The starting design is a 120-residue nanobody modelled against a bacterial winged helix-turn-helix transcriptional regulator. Its CDR1, CDR2 and nearby framework lie along a helix of the target, while CDR3 reaches across to a loop and a strand.

Target sequence: MKETLNTLRVLAEENRLRIFMALHEQELCVCQIVALLGLAASTTSKHLALMYQAGILDQRKEGRWAHYRVSREWLGDNARLATWLSGELAGSPRMQSDRGRLAKIFAMPPEKLCQPLEKCAPDKPVSRNRGRQR

Starting nanobody: EVQLVESGGGLVQPGGSLTLSCAASGSIFNVLLTAWYRQAPGKKRELVAGILSNGYPVYMDSVKGRFTISRDNAKNSVYLQMNSLRAEDTAVYYCAARALDWSGPQRFYWGQGTLVTVSS

Predicted complex (target, then binder):
Amino acid sequence: MKETLNTLRVLAEENRLRIFMALHEQELCVCQIVALLGLAASTTSKHLALMYQAGILDQRKEGRWAHYRVSREWLGDNARLATWLSGELAGSPRMQSDRGRLAKIFAMPPEKLCQPLEKCAPDKPVSRNRGRQR
Amino acid sequence: EVQLVESGGGLVQPGGSLTLSCAASGSIFNVLLTAWYRQAPGKKRELVAGILSNGYPVYMDSVKGRFTISRDNAKNSVYLQMNSLRAEDTAVYYCAARALDWSGPQRFYWGQGTLVTVSS
């Protein structure tokens, strides 16, 4: 059972609305979301966890990093709300700024990514524990 | 797997125009960004313009107002209209894409490049 009140409580925060709009039609890794928001990684992860626990986001893991998208099941159950939010927010100055930042994040070639962003790269997770014992 | 093929490069006089095309072949579940980069001799490769899957464009400052990026989803192609060309626009131009494979990671793909020379 999906709870409308819980959805509204989770989305009633500026940075979670920014995450929702960025993930509305695309998947991002956590380091791309951190770069978009400009917040500490721990703060961004707390927002993502709240949205995941509420069923708004789906997660898949790749190494130690997570990728997120808006849940297709949640979108189906909340289509009118999602459509209304997208329409209300799309023209706002914050969303215009976020689109520009996202385009620049996507334009970073792999050789230009810093170590944290490279840990979200899809080909190989970075590991510190070579020859790890059981 | 995606291949990107650029076309439209060549020799042009200052003040002239060129249109670069980038055609994608193969299957990608989600193209997040398609962009044009350029590399002049002795310089690092730099972003010129990019376009998100929803059509939102980005430009470097020196090309704003002169260059226009667009996409045609039906032809799976992205175009760079370059107007008022200057000698400093001389470079090899690369098409690039960041995309998701189905159920897979994001990947970054490069074309082979097309030379643009702006010279009298």

All structures and outcomes are computed, not measured, with each change in binding reflecting how a structure prediction model rates that variant's interface. Numbering is sequential along each chain and follows no antibody scheme.

The nanobody's Leu32, Leu33, Leu47, Leu52 and Val58 cover a largely nonpolar surface around target Ala103, Phe106 and Ala107, and its Tyr37, Tyr56 and Arg98 form hydrogen bonds to the target's backbone nearby. Further along CDR3, the nanobody meets target Glu27, Gln32, Arg60, Glu62 and Pro110. Each mutant is made from and compared with the parent sequence, the best design up to that point. All mutations are in the nanobody.

The first mutant pairs Phe29Trp in CDR1 with Arg107Ser in CDR3, replacing residues that have no consistent contact with the target. It comes out behind in the prediction and is set aside. The model cannot place it reliably, so contacts do not explain the loss.

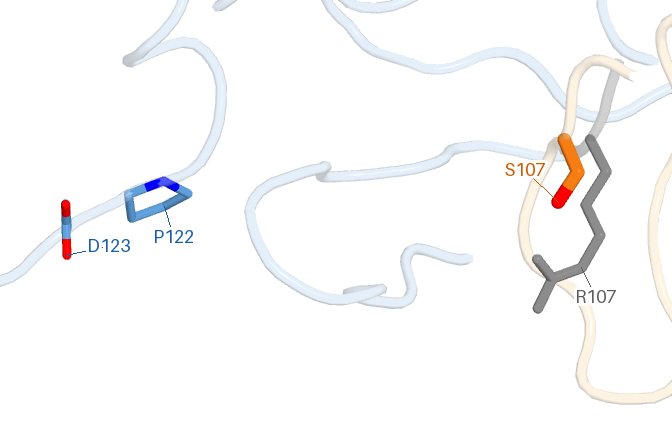
Arg107Ser is shown with target Pro122 and Asp123, with the old side chain in gray, the new one in orange and the target's residues in blue. The close-ups each come from a single predicted structure, whose polar contacts are dashed; the discussion ignores those that don't recur across predictions.

Tyr56Phe in CDR2 is combined with Leu100Tyr in CDR3. Tyr56 hydrogen-bonds to the backbone of target Gln96 and rests against target Arg99 and Gly100, whereas Leu100 only grazes target Glu27 and Arg60. The calculation favors this mutant, and it becomes the parent sequence. Phe56 gives up the hydrogen bond but stays against target Arg99, while Tyr100 lies on target Glu27 and bonds to its backbone. Elsewhere, Leu32 gains contact with target Gln26, Leu52 with target Arg99 and Trp102 with target Arg69, though Val58 leaves target Lys104. Tyrosine plausibly suits the polar surroundings of position 100 better than leucine, but neither mutation can be credited separately.

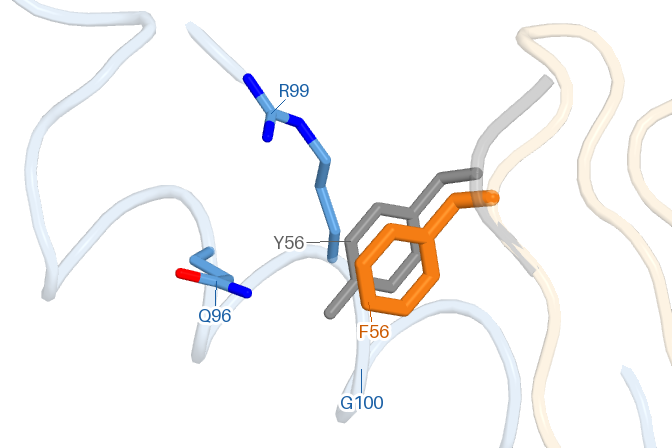
Tyr56Phe is shown beside target Gln96, Arg99 and Gly100.

Asn30Glu changes a CDR1 residue with no regular partner, and Phe108Leu replaces a CDR3 ring that now sits on target Ala107. The pair is disfavored by the calculation. Glu30 meets target Gln26 and forms a salt bridge with target Arg69, and Tyr100 gains a hydrogen bond to target His67. However, Leu108 makes no lasting contact, and Trp102 leaves target Arg69. The lost packing may outweigh the polar gains.

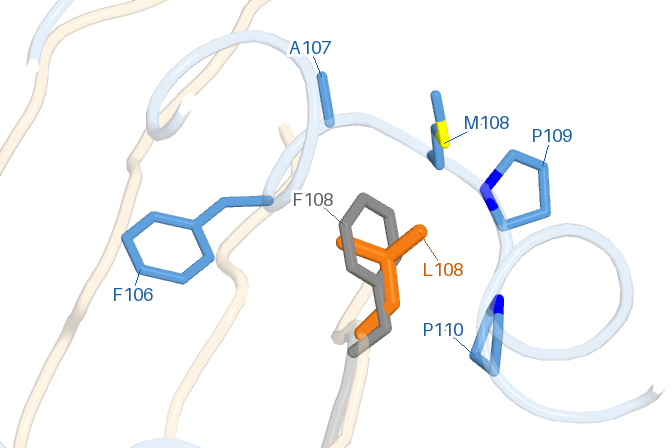
Phe108Leu is shown with the target segment from Phe106 to Pro110.

Another mutant carries Phe56Ser, Gly104Ser and Pro105Tyr. In the parent sequence, Phe56 leans on target Arg99, while in CDR3 the backbone of Gly104 bonds to target Arg60 and Pro105 contacts target Glu62. The prediction puts this mutant behind. Tyr105 still meets target Glu62 and Tyr100 engages target His67, but the serines only brush the target, and Trp102 loses target Arg69. Loss of the ring at 56 and of the backbone bond at 104 are both plausible costs.

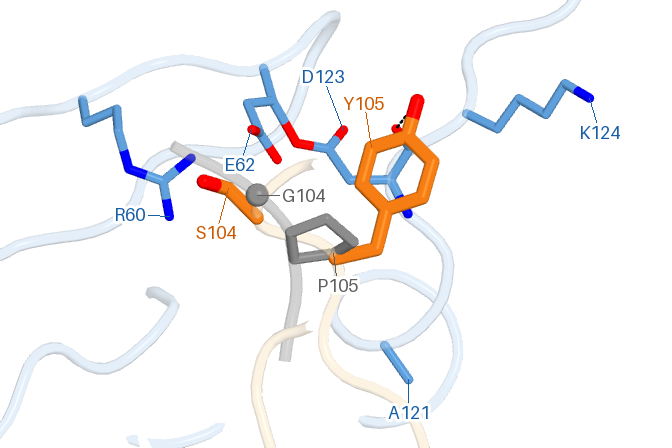
Pro105Tyr and Gly104Ser are shown with target Arg60, Glu62, Ala121, Asp123 and Lys124.

Leu32Tyr alone alters the CDR1 leucine that lies against target Gln26 and Phe106. It is strongly disfavored by the calculation. No dependable binding geometry emerges, perhaps because the longer, rigid phenol cannot fit where leucine does.

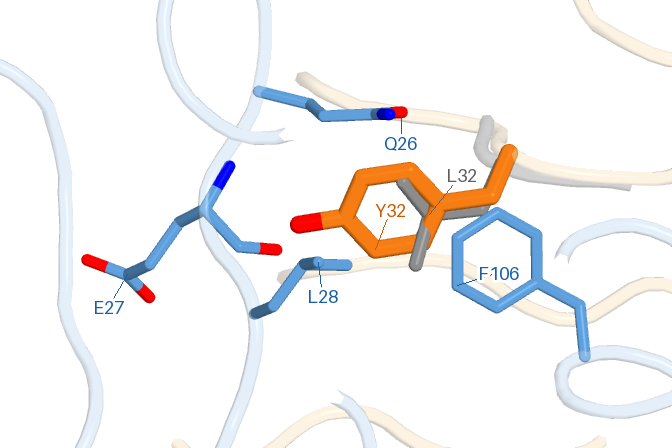
Leu32Tyr is overlaid on the parent's pose, beside target Gln26, Glu27, Leu28 and Phe106.

Leu32Val puts a smaller aliphatic group at the same site, where leucine touches target Gln26 and Phe106. This mutant comes out far behind in the prediction, again without a reliable placement. Valine is shorter and branches closer to the backbone. Taken with the tyrosine result, this suggests that the site depends on leucine's reach and shape, and that nonpolar character is not enough.

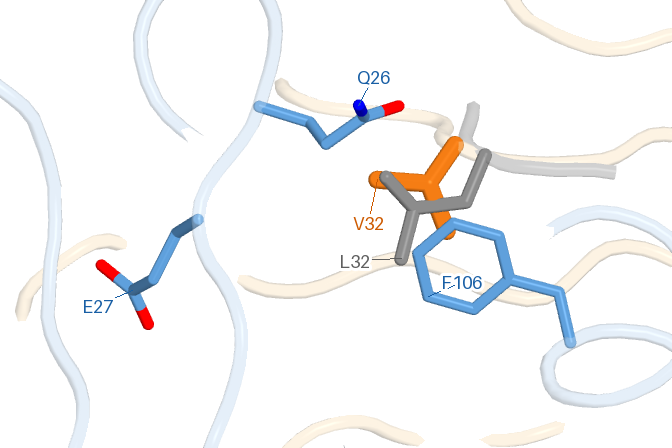
Leu32Val is shown with target Gln26, Glu27 and Phe106.

Asn30Glu and Phe108Leu return, now with Gly104Arg. Asn30 has no steady partner, Phe108 touches target Ala107, and Gly104 bonds through its backbone to target Arg60. The calculation disfavors the combination by a wide margin. Neither Glu30 nor Leu108 holds a contact, and Arg104 lacks the backbone bond and only skims target Glu62. Arginine appears to deepen the loss in this background, which need not describe its effect in another.

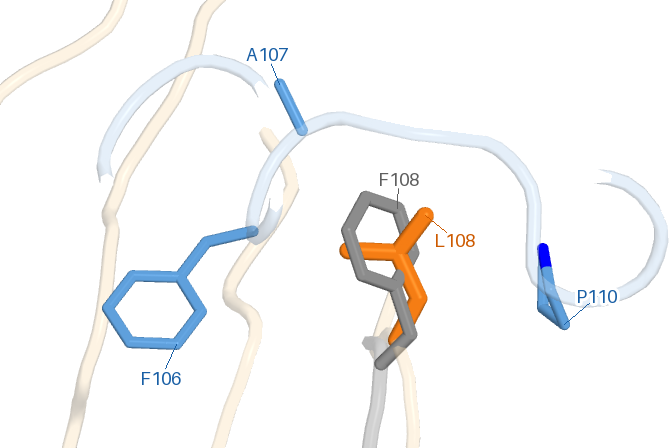
Phe108Leu is shown near target Phe106, Ala107 and Pro110.

Leu33Arg is paired with Phe56Trp. Leu33, in CDR1, covers target Ala103, Phe106 and Ala107, and Phe56 lies along target Arg99. In the prediction the mutant falls far behind, with no convincing arrangement of the complex. Burying a charge against the nonpolar helix face is a likely penalty, although the larger ring at 56 may contribute.

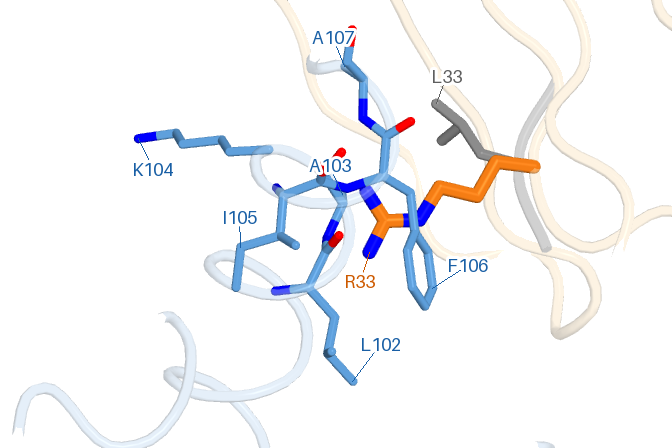
Leu33Arg is overlaid on the parent's pose, with target residues Leu102 to Ala107.

Leu33Trp, Leu52Phe and Tyr100Arg place a mutation in each CDR. Both leucines contact target Ala103 and Phe106, with Leu33 also reaching target Ala107 and Leu52 target Arg99; Tyr100 rests on target Glu27 and bonds to its backbone. The set is heavily disfavored by the calculation, and its position on the target is uncertain. Larger rings may crowd each other on the helix, but that cannot be separated from the replacement of Tyr100.

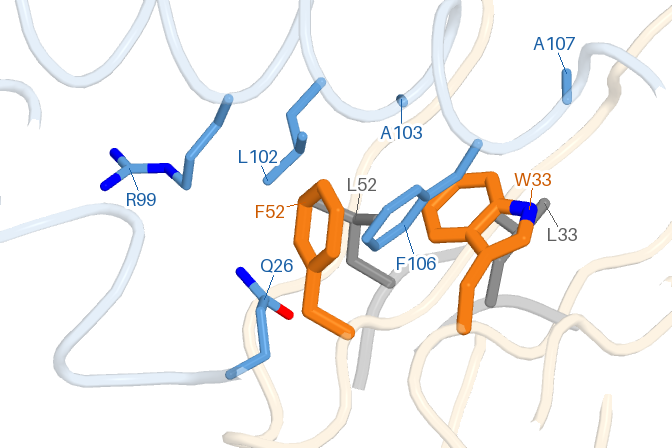
Leu52Phe and Leu33Trp are shown with target Gln26, Arg99, Leu102, Ala103, Phe106 and Ala107.

Leu52Tyr changes only the CDR2 leucine seated among target Arg99, Ala103 and Phe106. The prediction leaves it far behind the parent sequence and offers no trustworthy pose. A reasonable inference is that this space accommodates an aromatic ring poorly, which would also fit the preceding mutant.

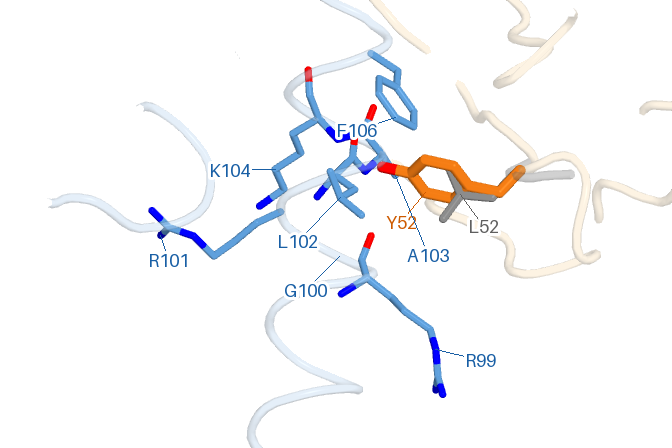
Leu52Tyr is overlaid on the parent's pose, with target residues Arg99 to Lys104 and Phe106.

Phe56His, Arg98Phe and Gln106Leu are made together. Phe56 contacts target Arg99. In CDR3, Arg98 lies against target Phe106 and bonds to the backbone of target Phe106 and Met108, while Gln106 bonds to target Gln32. The calculation strongly disfavors this mutant and cannot settle on its placement. Neither new CDR3 side chain can form the old hydrogen bonds, a plausible cost, though the more polar ring at 56 may matter too.

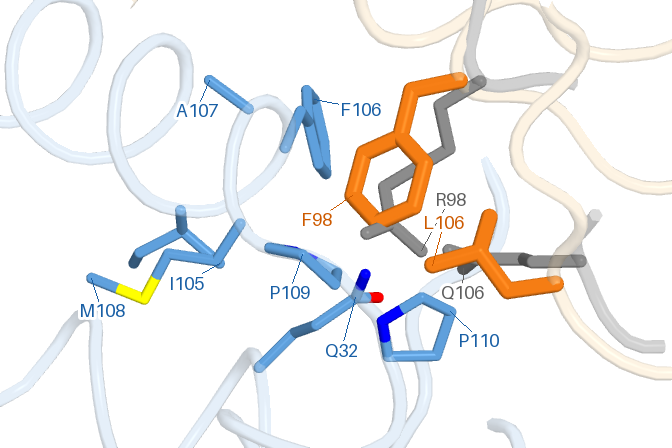
Arg98Phe and Gln106Leu are overlaid on the parent's pose, with target Gln32 and Ile105 to Pro110.

Leu52Gly removes the side chain that touches target Arg99, Ala103 and Phe106. The mutant comes out far behind in the prediction. Gly52 keeps no consistent contact, so it probably leaves a gap against the helix and may loosen CDR2. With tyrosine also disfavored, a medium-sized nonpolar side chain seems the best fit here.

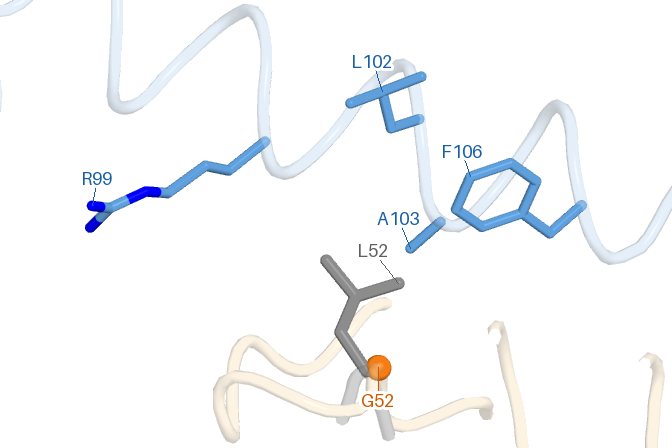
Leu52Gly is shown with target Arg99, Leu102, Ala103 and Phe106.

Leu32Asn, Asn54Trp and Gln106Met make up the next mutant. Leu32 contacts target Gln26 and Phe106, Asn54 in CDR2 just reaches target Arg99, and Gln106 hydrogen-bonds to target Gln32. The result is sharply disfavored by the calculation, with too uncertain a structure to read contacts from. The sensitivity of position 32 makes Leu32Asn a suspect, but added bulk at 54 and loss of the amide at 106 could also be responsible.

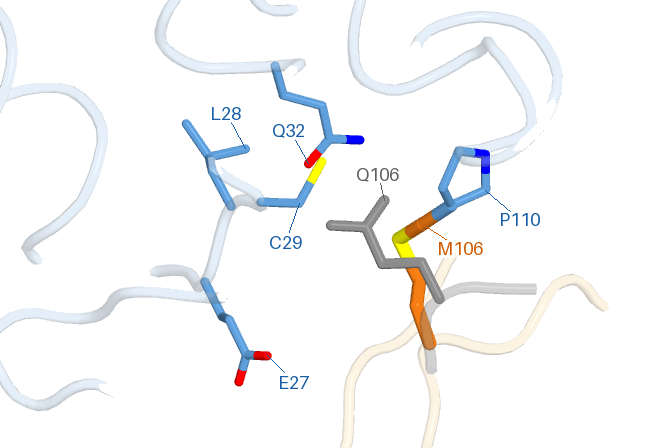
Gln106Met is shown with target Glu27, Leu28, Cys29, Gln32 and Pro110.

Asn54Asp, Gly104Arg and Pro105Arg each introduce a charge. Beforehand, Asn54 lightly touches target Arg99, the Gly104 backbone bonds to target Arg60, and Pro105 rests on target Glu62. This mutant comes out ahead in the prediction, and all three mutations enter the parent sequence. Salt bridges now join Asp54 to target Arg99, Arg104 to target Glu27 and Arg105 to target Glu62. Arg104 keeps the backbone bond and lies against target Arg60, despite the nearby positive charges of that residue and target Arg69. Tyr100 trades its bond to the backbone of target Glu27 for bonding and packing with target His67, and Trp102 leaves target Arg69. Charge complementarity is the likely gain, though no single mutation is isolated. Gly104Arg also belongs to an earlier, strongly disfavored mutant that lacks its salt bridge, so its value appears to depend on the accompanying residues.

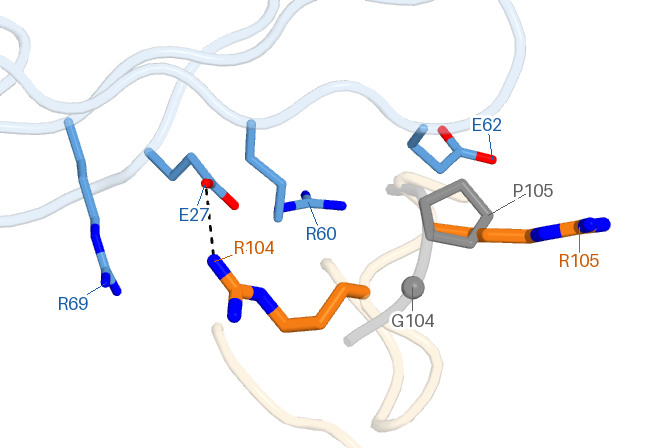
Gly104Arg and Pro105Arg are shown with target Glu27, Arg60, Glu62 and Arg69.

Phe56Leu exchanges the ring lying against target Arg99 for a branched aliphatic group. It is disfavored by the calculation. Leu56 touches the same residue, so the contacts alone do not explain the difference. A flat ring may simply offer the arginine a better surface.

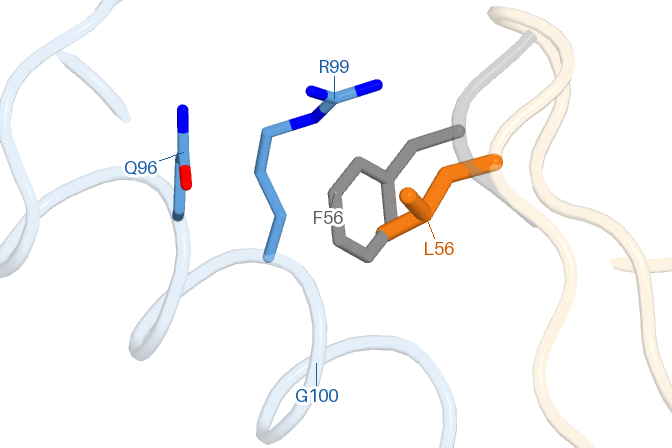
Phe56Leu is shown beside target Gln96, Arg99 and Gly100.

Asn30Arg and Leu33Asp both fall in CDR1, where Asn30 has no regular partner and Leu33 covers target Ala103, Phe106 and Ala107. The prediction places the pair far behind and yields no reliable complex. A carboxylate would be costly to strip of water against these nonpolar residues. Both mutants with a charge at 33 fare badly, although each carries a second mutation.

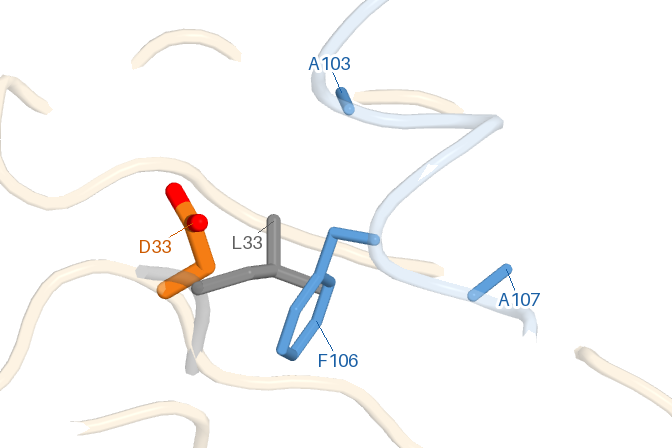
Leu33Asp is shown with target Ala103, Phe106 and Ala107.

Phe56Asn, Tyr100Lys and Phe108Asp each replace an aromatic residue. Phe56 meets target Arg99, Tyr100 lies against target Glu27 and His67 and bonds to the histidine, and Phe108 now spans target Ala107, Pro109 and Pro110. The calculation disfavors this mutant heavily. Its pose is unresolved, but replacing broad packing surfaces with polar or charged groups probably weakens several parts of the modelled interface at once.

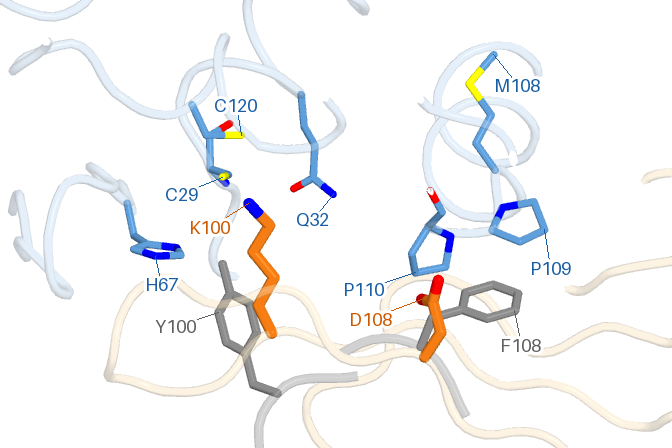
Tyr100Lys and Phe108Asp are overlaid on the parent's pose, with target residues including Gln32, His67, Met108, Pro109 and Pro110.

Arg98Asn shortens and neutralizes the CDR3 residue that rests on target Phe106 and bonds to the backbone of target Phe106 and Met108. The mutation is favored by the calculation and is kept. Asn98 retains only the bond to the backbone of target Phe106, but new packing appears between Phe56 and target Gly100, Gln106 and target Pro110, and Phe108 and target Met108. The compact amide may let the surfaces settle closer while still satisfying the target's backbone.

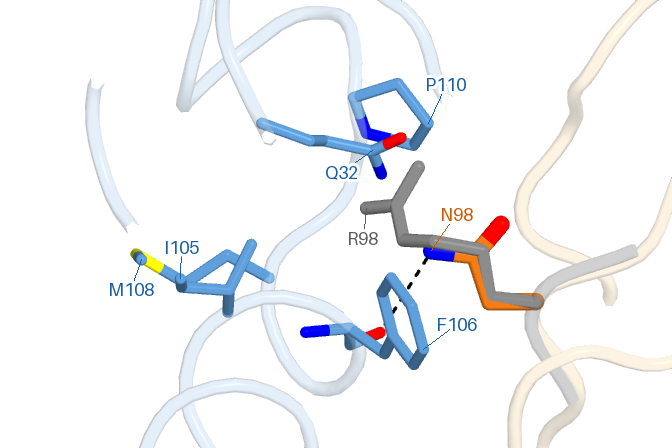
Arg98Asn is shown with target Gln32, Ile105, Phe106, Met108 and Pro110.

The best design overall carries Asn54Asp, Tyr56Phe, Arg98Asn, Leu100Tyr, Gly104Arg and Pro105Arg. It comes out far ahead of the starting nanobody in the prediction, although its interface is modelled with only moderate confidence.

Final nanobody: EVQLVESGGGLVQPGGSLTLSCAASGSIFNVLLTAWYRQAPGKKRELVAGILSDGFPVYMDSVKGRFTISRDNAKNSVYLQMNSLRAEDTAVYYCAANAYDWSRRQRFYWGQGTLVTVSS

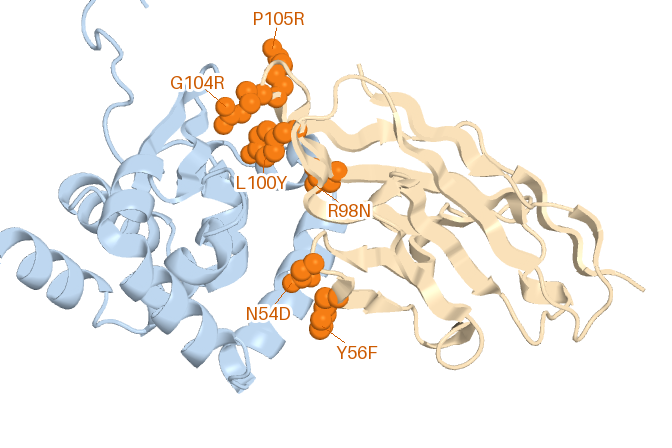
The final complex is shown with the target in pale blue, the nanobody in pale orange and the side chains that differ from the start as orange spheres.

Against this target, the predictions favor a closely fitted nonpolar core over target Ala103, Phe106 and Ala107. Nanobody Leu32, Leu33 and Leu52 supply it, supported by Leu47, Val58 and a hydrogen bond from Tyr37. Beside the core, they favor a small hydrogen-bonding side chain such as Asn98, along with aromatic rings: Phe56 on target Arg99, Tyr100 at target Glu27 and His67, and Phe108 along target Ala107 to Pro109.

Around these, the favored design matches the target's charges, with Asp54 facing target Arg99 and Arg104, Arg105 and the unchanged Arg107 facing target Glu27, Glu62 and Glu111, respectively. Gln106 keeps its hydrogen bond to target Gln32. Single mutations support the preferences at nanobody positions 32, 52, 56 and 98, while the rest are inferred from combinations and modelled contacts. The predictions argue against enlarging, shrinking or charging the core leucines, removing the flanking rings, putting nonpolar groups at 98 and 106 together, and gaining a salt bridge at the expense of packing.